Interviewer: The target is a DNA-binding protein from Deinococcus, possibly just one domain of it: MTTHSDYRFPSGEPVPPIMTVADVVRWLGISRDAVYDAIQTGDLPCRKLTRRQYLVTPQAVMAWLEPK

The starting design is an 82-residue minibinder: SNSKSKKAAEEEEELIDALLDDFLDGLLPMVRKKLPQAKTPEEKQKLKNLIDDFYESFKAKAPPEAAAEAAKSVKVIKDEIS

Folding the sequences together gives this model.
Amino acid sequence: MTTHSDYRFPSGEPVPPIMTVADVVRWLGISRDAVYDAIQTGDLPCRKLTRRQYLVTPQAVMAWLEPK
Amino acid sequence: SNSKSKKAAEEEEELIDALLDDFLDGLLPMVRKKLPQAKTPEEKQKLKNLIDDFYESFKAKAPPEAAAEAAKSVKVIKDEIS
Repeated sequence: MTTHSDYRFPSGEPVPPIMTVADVVRWLGISRDAVYDAIQTGDLPCRKLTRRQYLVTPQAVMAWLEPK
Repeated sequence: SNSKSKKAAEEEEELIDALLDDFLDGLLPMVRKKLPQAKTPEEKQKLKNLIDDFYESFKAKAPPEAAAEAAKSVKVIKDEIS
């Protein structure tokens, strides 16, 4: 999809193109509650898998955190 | 009030949620590992087939409601692979 998708976990492993909330926390070290809050407010676009689990893309996460 | 029937319904809902969590806990690590390695349309299709195989194993043992919800999750995941 994107022309630049070389995001990596702190371990150096590439982030997957589909991420869970736990993946985002591990990737960026931000609070789990902050991610869930952003999903609930609609600030972080996501795909719902179950009532307990969501998928997000690294692109959506970076857009959500980008300063305006 | 019918507290036994209400309790049984709540326990069934929690069982369905737990089964779905277990399903995704088994499926998502496989997809995370294999998707970055699947570069050709053929490799992506092989990953989709593995997802279908994993789903069919779950479906064979799961209550119908859990199977239906898992199928929705599989469709979302497969769409993201395309």

How does it sit?

Designer: All structures and binding outcomes here are computed, not measured. On the binder's first helix, E14, D17 and D21 form salt bridges with target R52, and D17 also pairs with target R51. Binder L20 and L24 cover target strand residues L49, T50 and Q53, while binder R32 and L35 reach the target loop at P16 and P17. The third helix lies against target I18, R47 and L49.

Interviewer: What does swapping the binder's L to V at position 28 do?

Designer: L28 only grazes target T20, L49, Q53 and L55. The swap is a predicted loss, and no reliable pose emerges. Valine is shorter and less suited to helices, so it may support this stretch poorly.

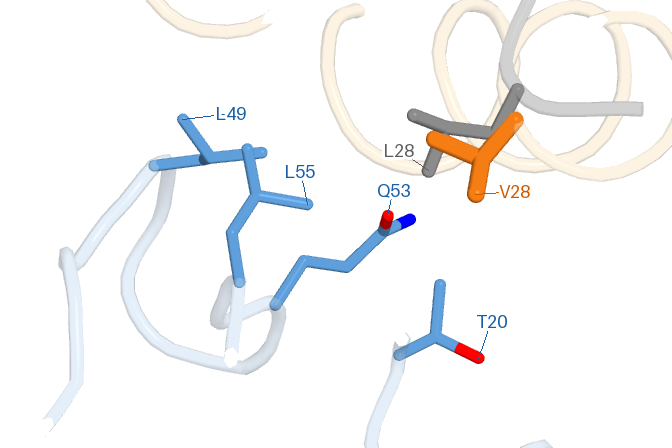
L to V at position 28 near target T20, L49, Q53 and L55, with the old side chain gray, the new one orange and target residues blue. Each close-up shows one of several predicted models, with close polar atoms joined by dashes; the text follows the consensus of the predictions, so the two can differ.

Interviewer: What about V to W at position 76 with D to W at 79?

Designer: V76 rests against target R47 and L49, and D79 skims that arginine. This design is predicted to bind worse. Its placement is uncertain, but two tryptophans may be too bulky here. The start remains the running best.

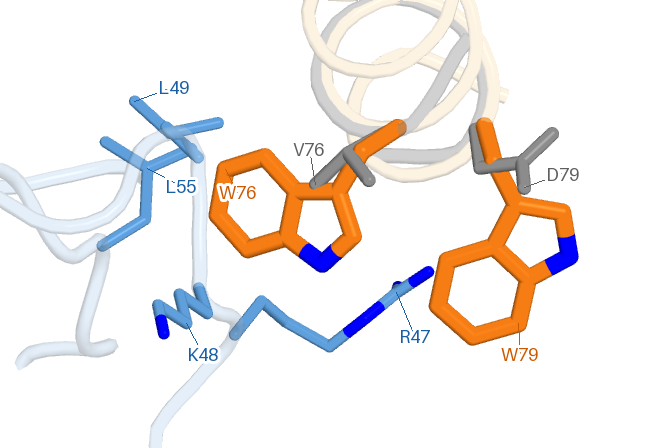
Tryptophans swapped in at 76 and 79, overlaid on the earlier pose beside target R47, K48, L49 and L55.

Interviewer: And E to D at position 13 with E to H at 80?

Designer: E13 hardly reaches target R51, while E80 touches target I18 and pairs with target R47. Together the swaps give a predicted gain and become the running best. D13 makes a salt bridge and a backbone hydrogen bond with target R51. H80 gives up its predecessor's salt bridge and lies against target I18 and L55, hydrophobic residues that may prefer a ring to a carboxylate. Either swap could be responsible.

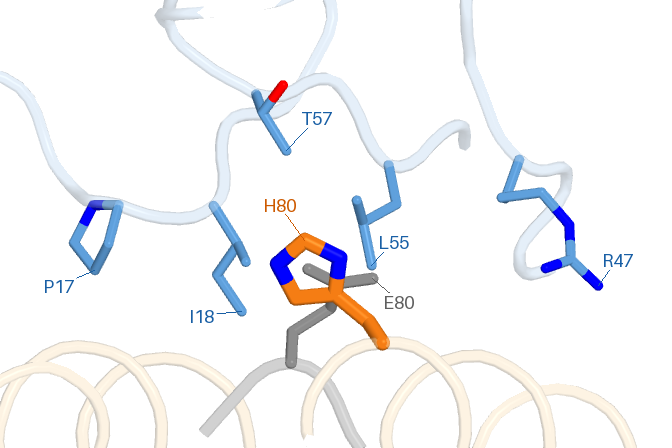
E to H at position 80, with target I18, R47 and L55.

Interviewer: How about D to N at position 17, L to Y at 20 and L to M at 24?

Designer: D17 pairs with target R51 and R52, L20 touches target T50, and L24 meets target L49, T50 and Q53. The predicted loss is large, with no dependable pose. Removing a charge while reshaping two packing residues probably disturbs the middle of the interface.

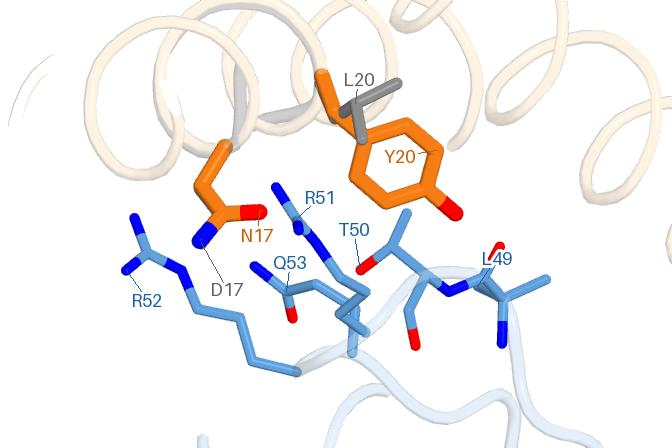
D to N at 17 and L to Y at 20, overlaid on the earlier pose beside target L49 through Q53.

Interviewer: What follows from K to G at position 4 and D to E at 13?

Designer: K4 has no lasting target contact, and D13 bonds to target R51. The pair is predicted to be harmless, though it is not kept. G4 stays clear and E13 only brushes the arginine, suggesting that D13's bonds are dispensable.

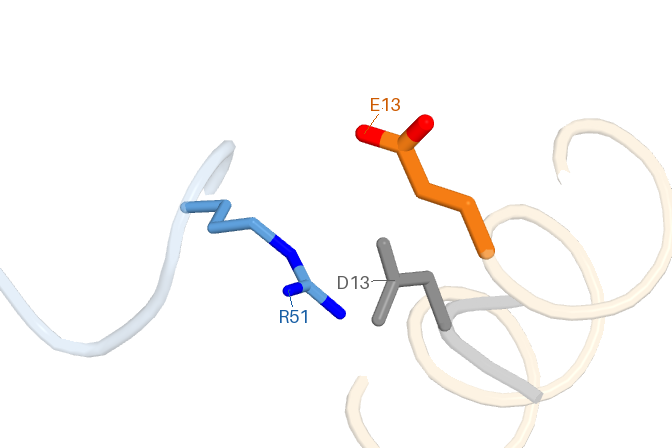
D to E at position 13, beside target R51.

Interviewer: Suppose D to E at position 13 comes with S to K at 3 and S to A at 73?

Designer: D13 holds target R51, S3 is off the interface, and S73 touches target L49 and hydrogen-bonds to its backbone. This is predicted to bind better and becomes the running best. E13 lies along target R51 with a salt bridge, K3 finds no steady partner, and A73 still touches target L49. Alanine may suit both the helix and that hydrophobic neighbour, but its contribution is not isolated.

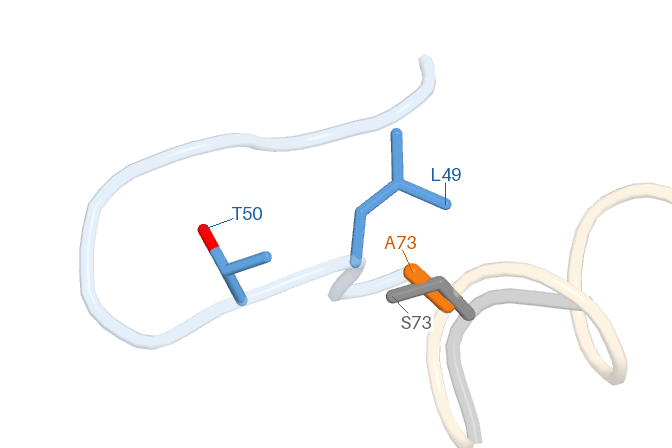
S to A at position 73, with target L49 and T50.

Interviewer: What about R to N at position 32?

Designer: R32 touches target P16 and I18, hydrogen-bonds to the latter's backbone and pairs with target D23. This single swap brings a large predicted gain and is carried forward. N32 loses the salt bridge but keeps the backbone bond and nestles against target P16, P17 and I18. Binder L35 now reaches target I18 too. The shorter amide probably lets the helix fit this loop more snugly.

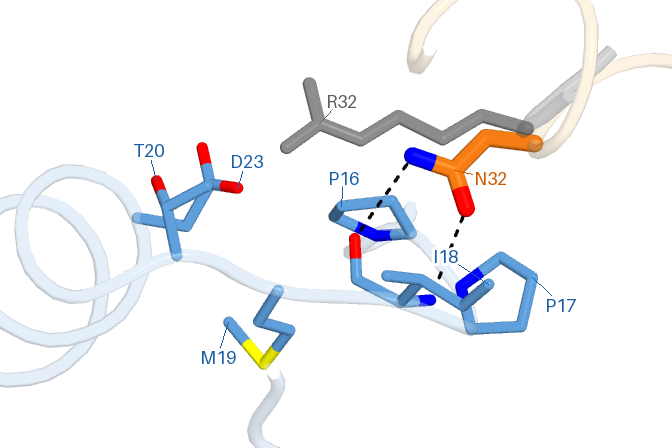
R to N at position 32, with target P16, P17, I18 and D23.

Interviewer: And E to W at position 13?

Designer: E13 lies against target R51 and pairs with its charge. Predicted binding is essentially unchanged, so the running best stands. W13 still leans on the arginine, although binder E14 loses its bridge to target R52. Charge at 13 appears optional.

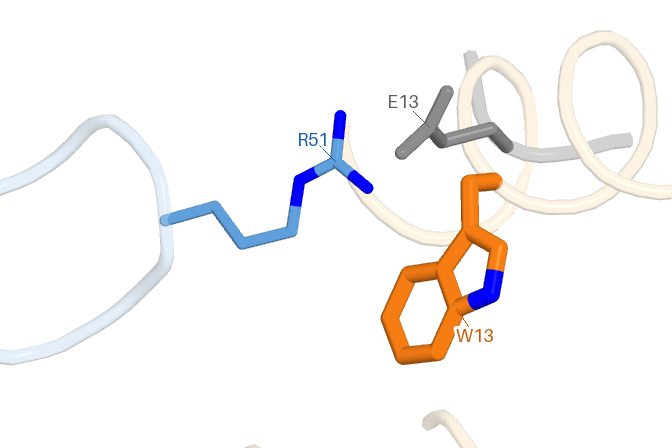
E to W at position 13, beside target R51.

Interviewer: Take P to A at position 29, N to S at 32 and H to E at 80. What happens?

Designer: P29 has no steady partner, N32 grips the target loop at P16 to I18, and H80 covers target I18 and L55. The design is predicted to bind much worse. S32 touches only target P16 and lacks the backbone bond, while E80 keeps the packing and regains the bridge to target R47. The lost loop contacts are a plausible cause, though three swaps share the result.

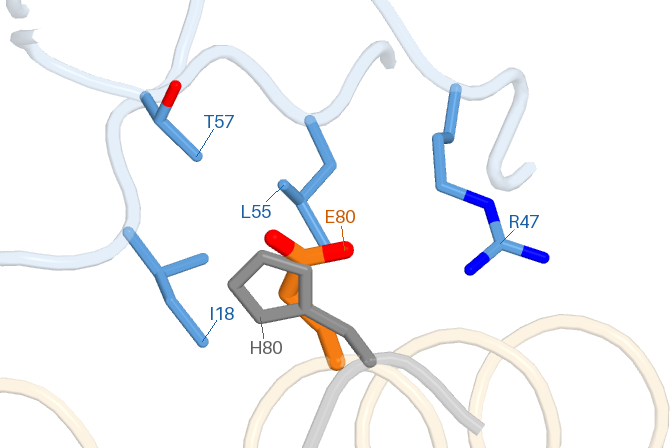
H to E at position 80, with target I18, R47, L55 and T57.

Interviewer: How do L to F at position 24 and K to Y at 39 fare?

Designer: L24 sits against target L49 and Q53, and K39 is off the interface. The pair is predicted to be harmful. F24 adds contact with target T50 and Y39 stays clear, so the contacts do not explain the loss.

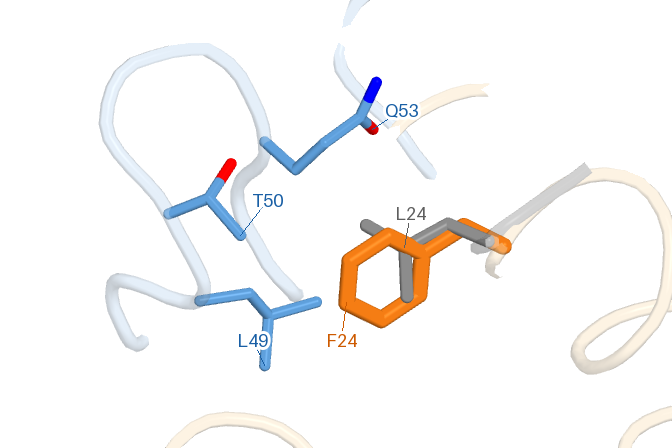
L to F at position 24, with target L49, T50 and Q53.

Interviewer: And L to F at position 20 with K to R at 44?

Designer: L20 rests on target T50, while K44, in the second helix, has no regular target contact. A large loss is predicted. R44 remains uninvolved, and F20 spreads over target L49, T50 and Q53, but binder E13 and E14 lose their bridges to target R51 and R52. The ring may nudge the helix out of position.

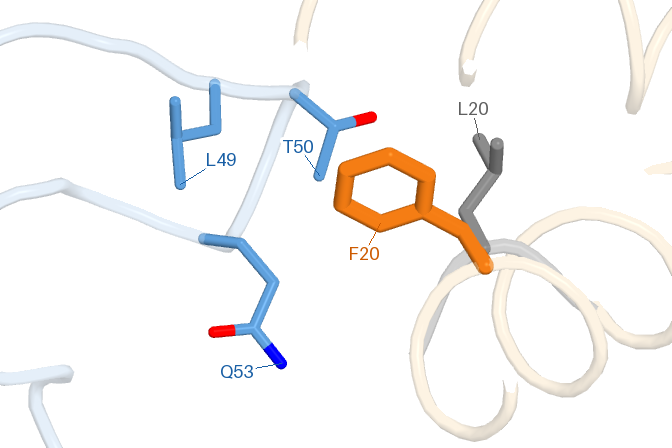
L to F at position 20, with target L49, T50 and Q53.

Interviewer: What of D to A at position 21 and H to Y at 80?

Designer: D21 pairs with target R52 and hydrogen-bonds to target Q53, and H80 meets target I18 and L55. These swaps are predicted to be very harmful. Y80 extends to target T57, but A21 holds nothing, and binder I77 slips off target L49. Losing the aspartate's polar bonds may be the reason, although the larger ring could contribute.

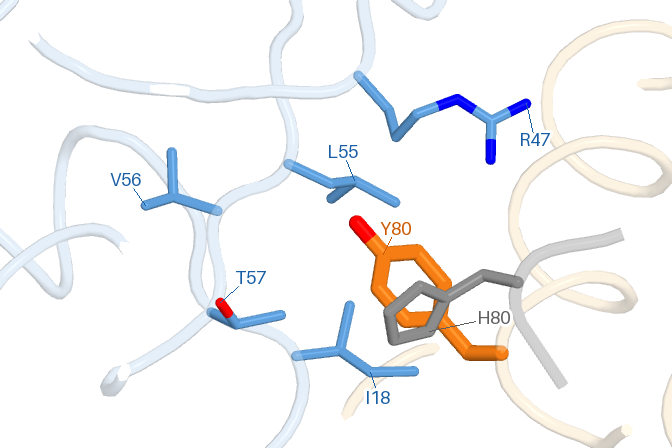
H to Y at position 80, with target I18, L55 and T57.

Interviewer: How about E to D at position 13, L to A at 24 and L to F at 35?

Designer: E13 pairs with target R51, L24 touches target L49 and Q53, and L35 touches target P17 and I18. The result is a predicted loss. D13 makes a backbone hydrogen bond with target R51, A24 scarcely reaches target Q53, and F35 keeps only target P17. Thinner hydrophobic packing probably outweighs the contacts that other binder residues gain with target R51.

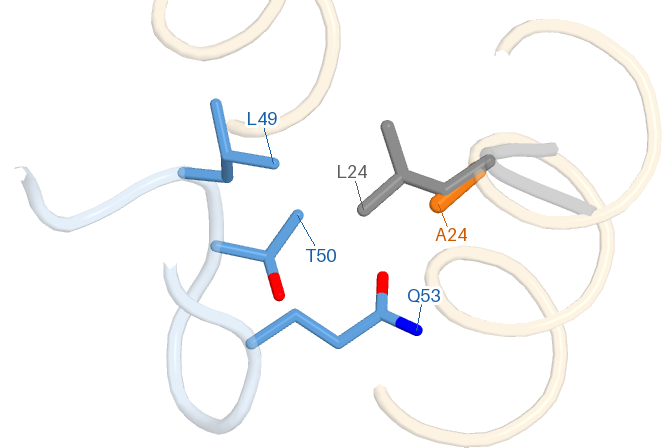
L to A at position 24, with target L49, T50 and Q53.

Interviewer: And N to S at position 32, K to Q at 39 and A to L at 73?

Designer: N32 holds the target loop and the backbone of its I18, K39 is uninvolved, and A73 touches target L49. This design is predicted to bind far worse. S32 touches target P16 and bonds to target D23 instead, Q39 stays clear, and L73 still meets target L49. Binder E14, D17 and I77 lose contacts while L28 and P36 gain some, suggesting a shift caused by the serine, the bulkier leucine or both.

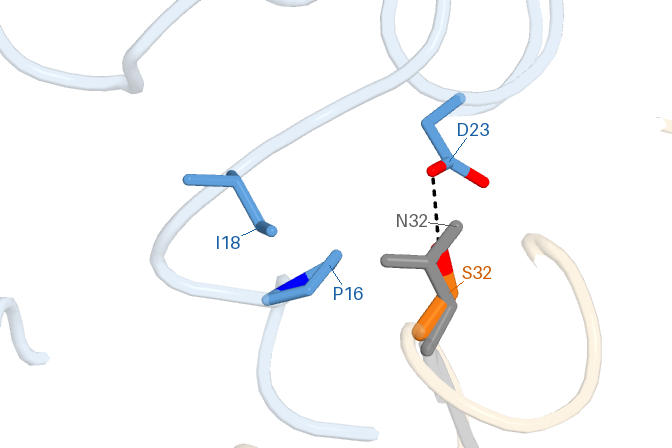
N to S at position 32 near target P16, I18 and D23, with the old binder overlaid on the new pose.

Interviewer: What comes of L to S at position 24, N to V at 32 and I to F at 77?

Designer: L24 and I77 both touch target L49, L24 also meets target Q53, and N32 bonds to the target loop. The predicted loss is large, and no trustworthy pose results. Valine's side chain cannot hydrogen-bond and serine offers little hydrophobic surface, so separate patches may weaken together.

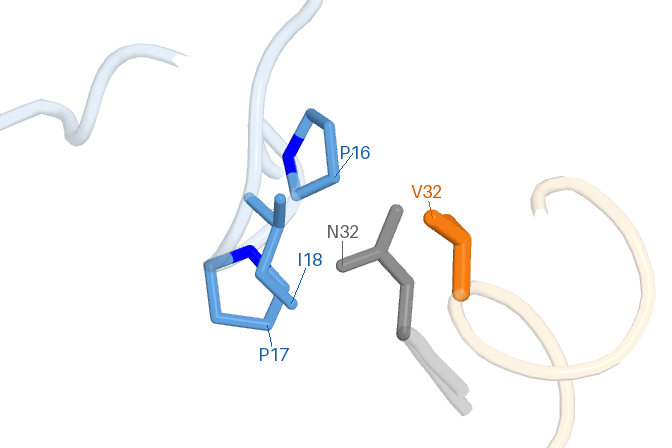
N to V at position 32, with target P16, P17 and I18.

Interviewer: What if L to S at position 24 comes with L to F at 28?

Designer: L24 lies against target L49 and Q53, while L28 just brushes target I18 and T20. Much worse binding is predicted. S24 hydrogen-bonds to target Q53 and F28 reaches target T20 and L49, but binder I77 loses target L49. The new contacts apparently cannot replace the leucines' fit.

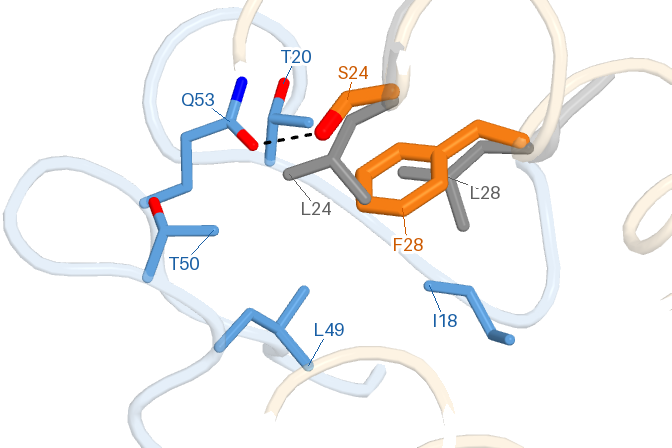
L to S at 24 and L to F at 28, with target T20, L49 and Q53.

Interviewer: And E to Y at position 14, V to E at 76 and I to F at 77?

Designer: E14 pairs with target R52, V76 touches target R47 and L49, and I77 shares that leucine. The combination is predicted to be harmful. Y14 has no stable partner, E76 bridges to target R47, and F77 covers target I18, L49 and L55. The missing bridge at 14, or a charge beside target L49, may offset those additions.

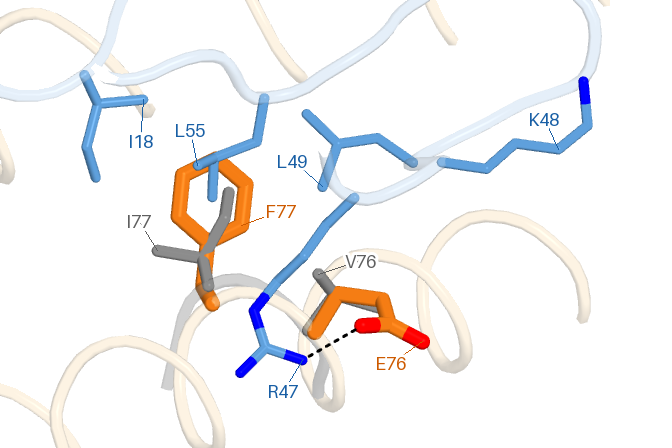
V to E at 76 and I to F at 77, with target I18, R47, L49 and L55.

Interviewer: What does A to S at position 18 do?

Designer: Binder A18 makes only glancing contact with target R52. The swap is predicted to be neutral and is not kept. S18 is just as peripheral, so its hydroxyl seems to add nothing.

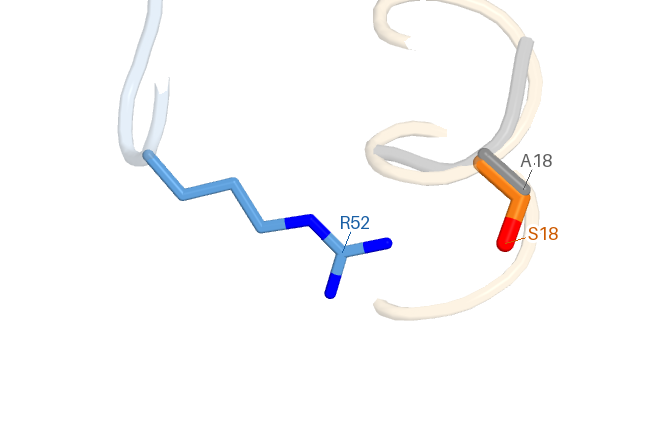
A to S at position 18, beside target R52.

Interviewer: Which design is best overall?

Designer: The one that introduces N32: SNKKSKKAAEEEEELIDALLDDFLDGLLPMVNKKLPQAKTPEEKQKLKNLIDDFYESFKAKAPPEAAAEAAKAVKVIKDHIS

It carries S to K at position 3, R to N at 32, S to A at 73 and E to H at 80, with position 13 back to E. It is predicted to bind far better than the start, with a confidently modelled interface.

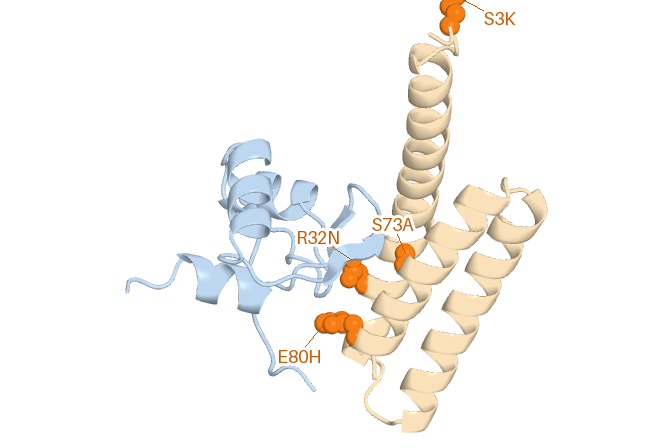
The final complex, with the target pale blue, the binder pale orange and side chains that differ from the start as orange spheres.

Interviewer: So what does this target want from a binder?

Designer: The predictions most clearly favor asparagine at binder position 32, fitting the target's P16 to I18 loop and bonding to its backbone, with binder L35 alongside. They also favor acids at 17 and 21 facing target R51 and R52, and leucines at 20, 24 and 28. On the third helix, they favor aliphatic A73, V76 and I77 around target L49, and H80 over target I18 and L55. Most of these preferences come from combined swaps and are less certain, while binder positions 13 and 18 tolerate the changes seen.

The predictions argue against aromatic bulk at 20, 24 or 76, small residues at 24, and serine or valine at 32. Extra contacts or salt bridges do not reliably improve predicted binding, and a close fit seems to matter more.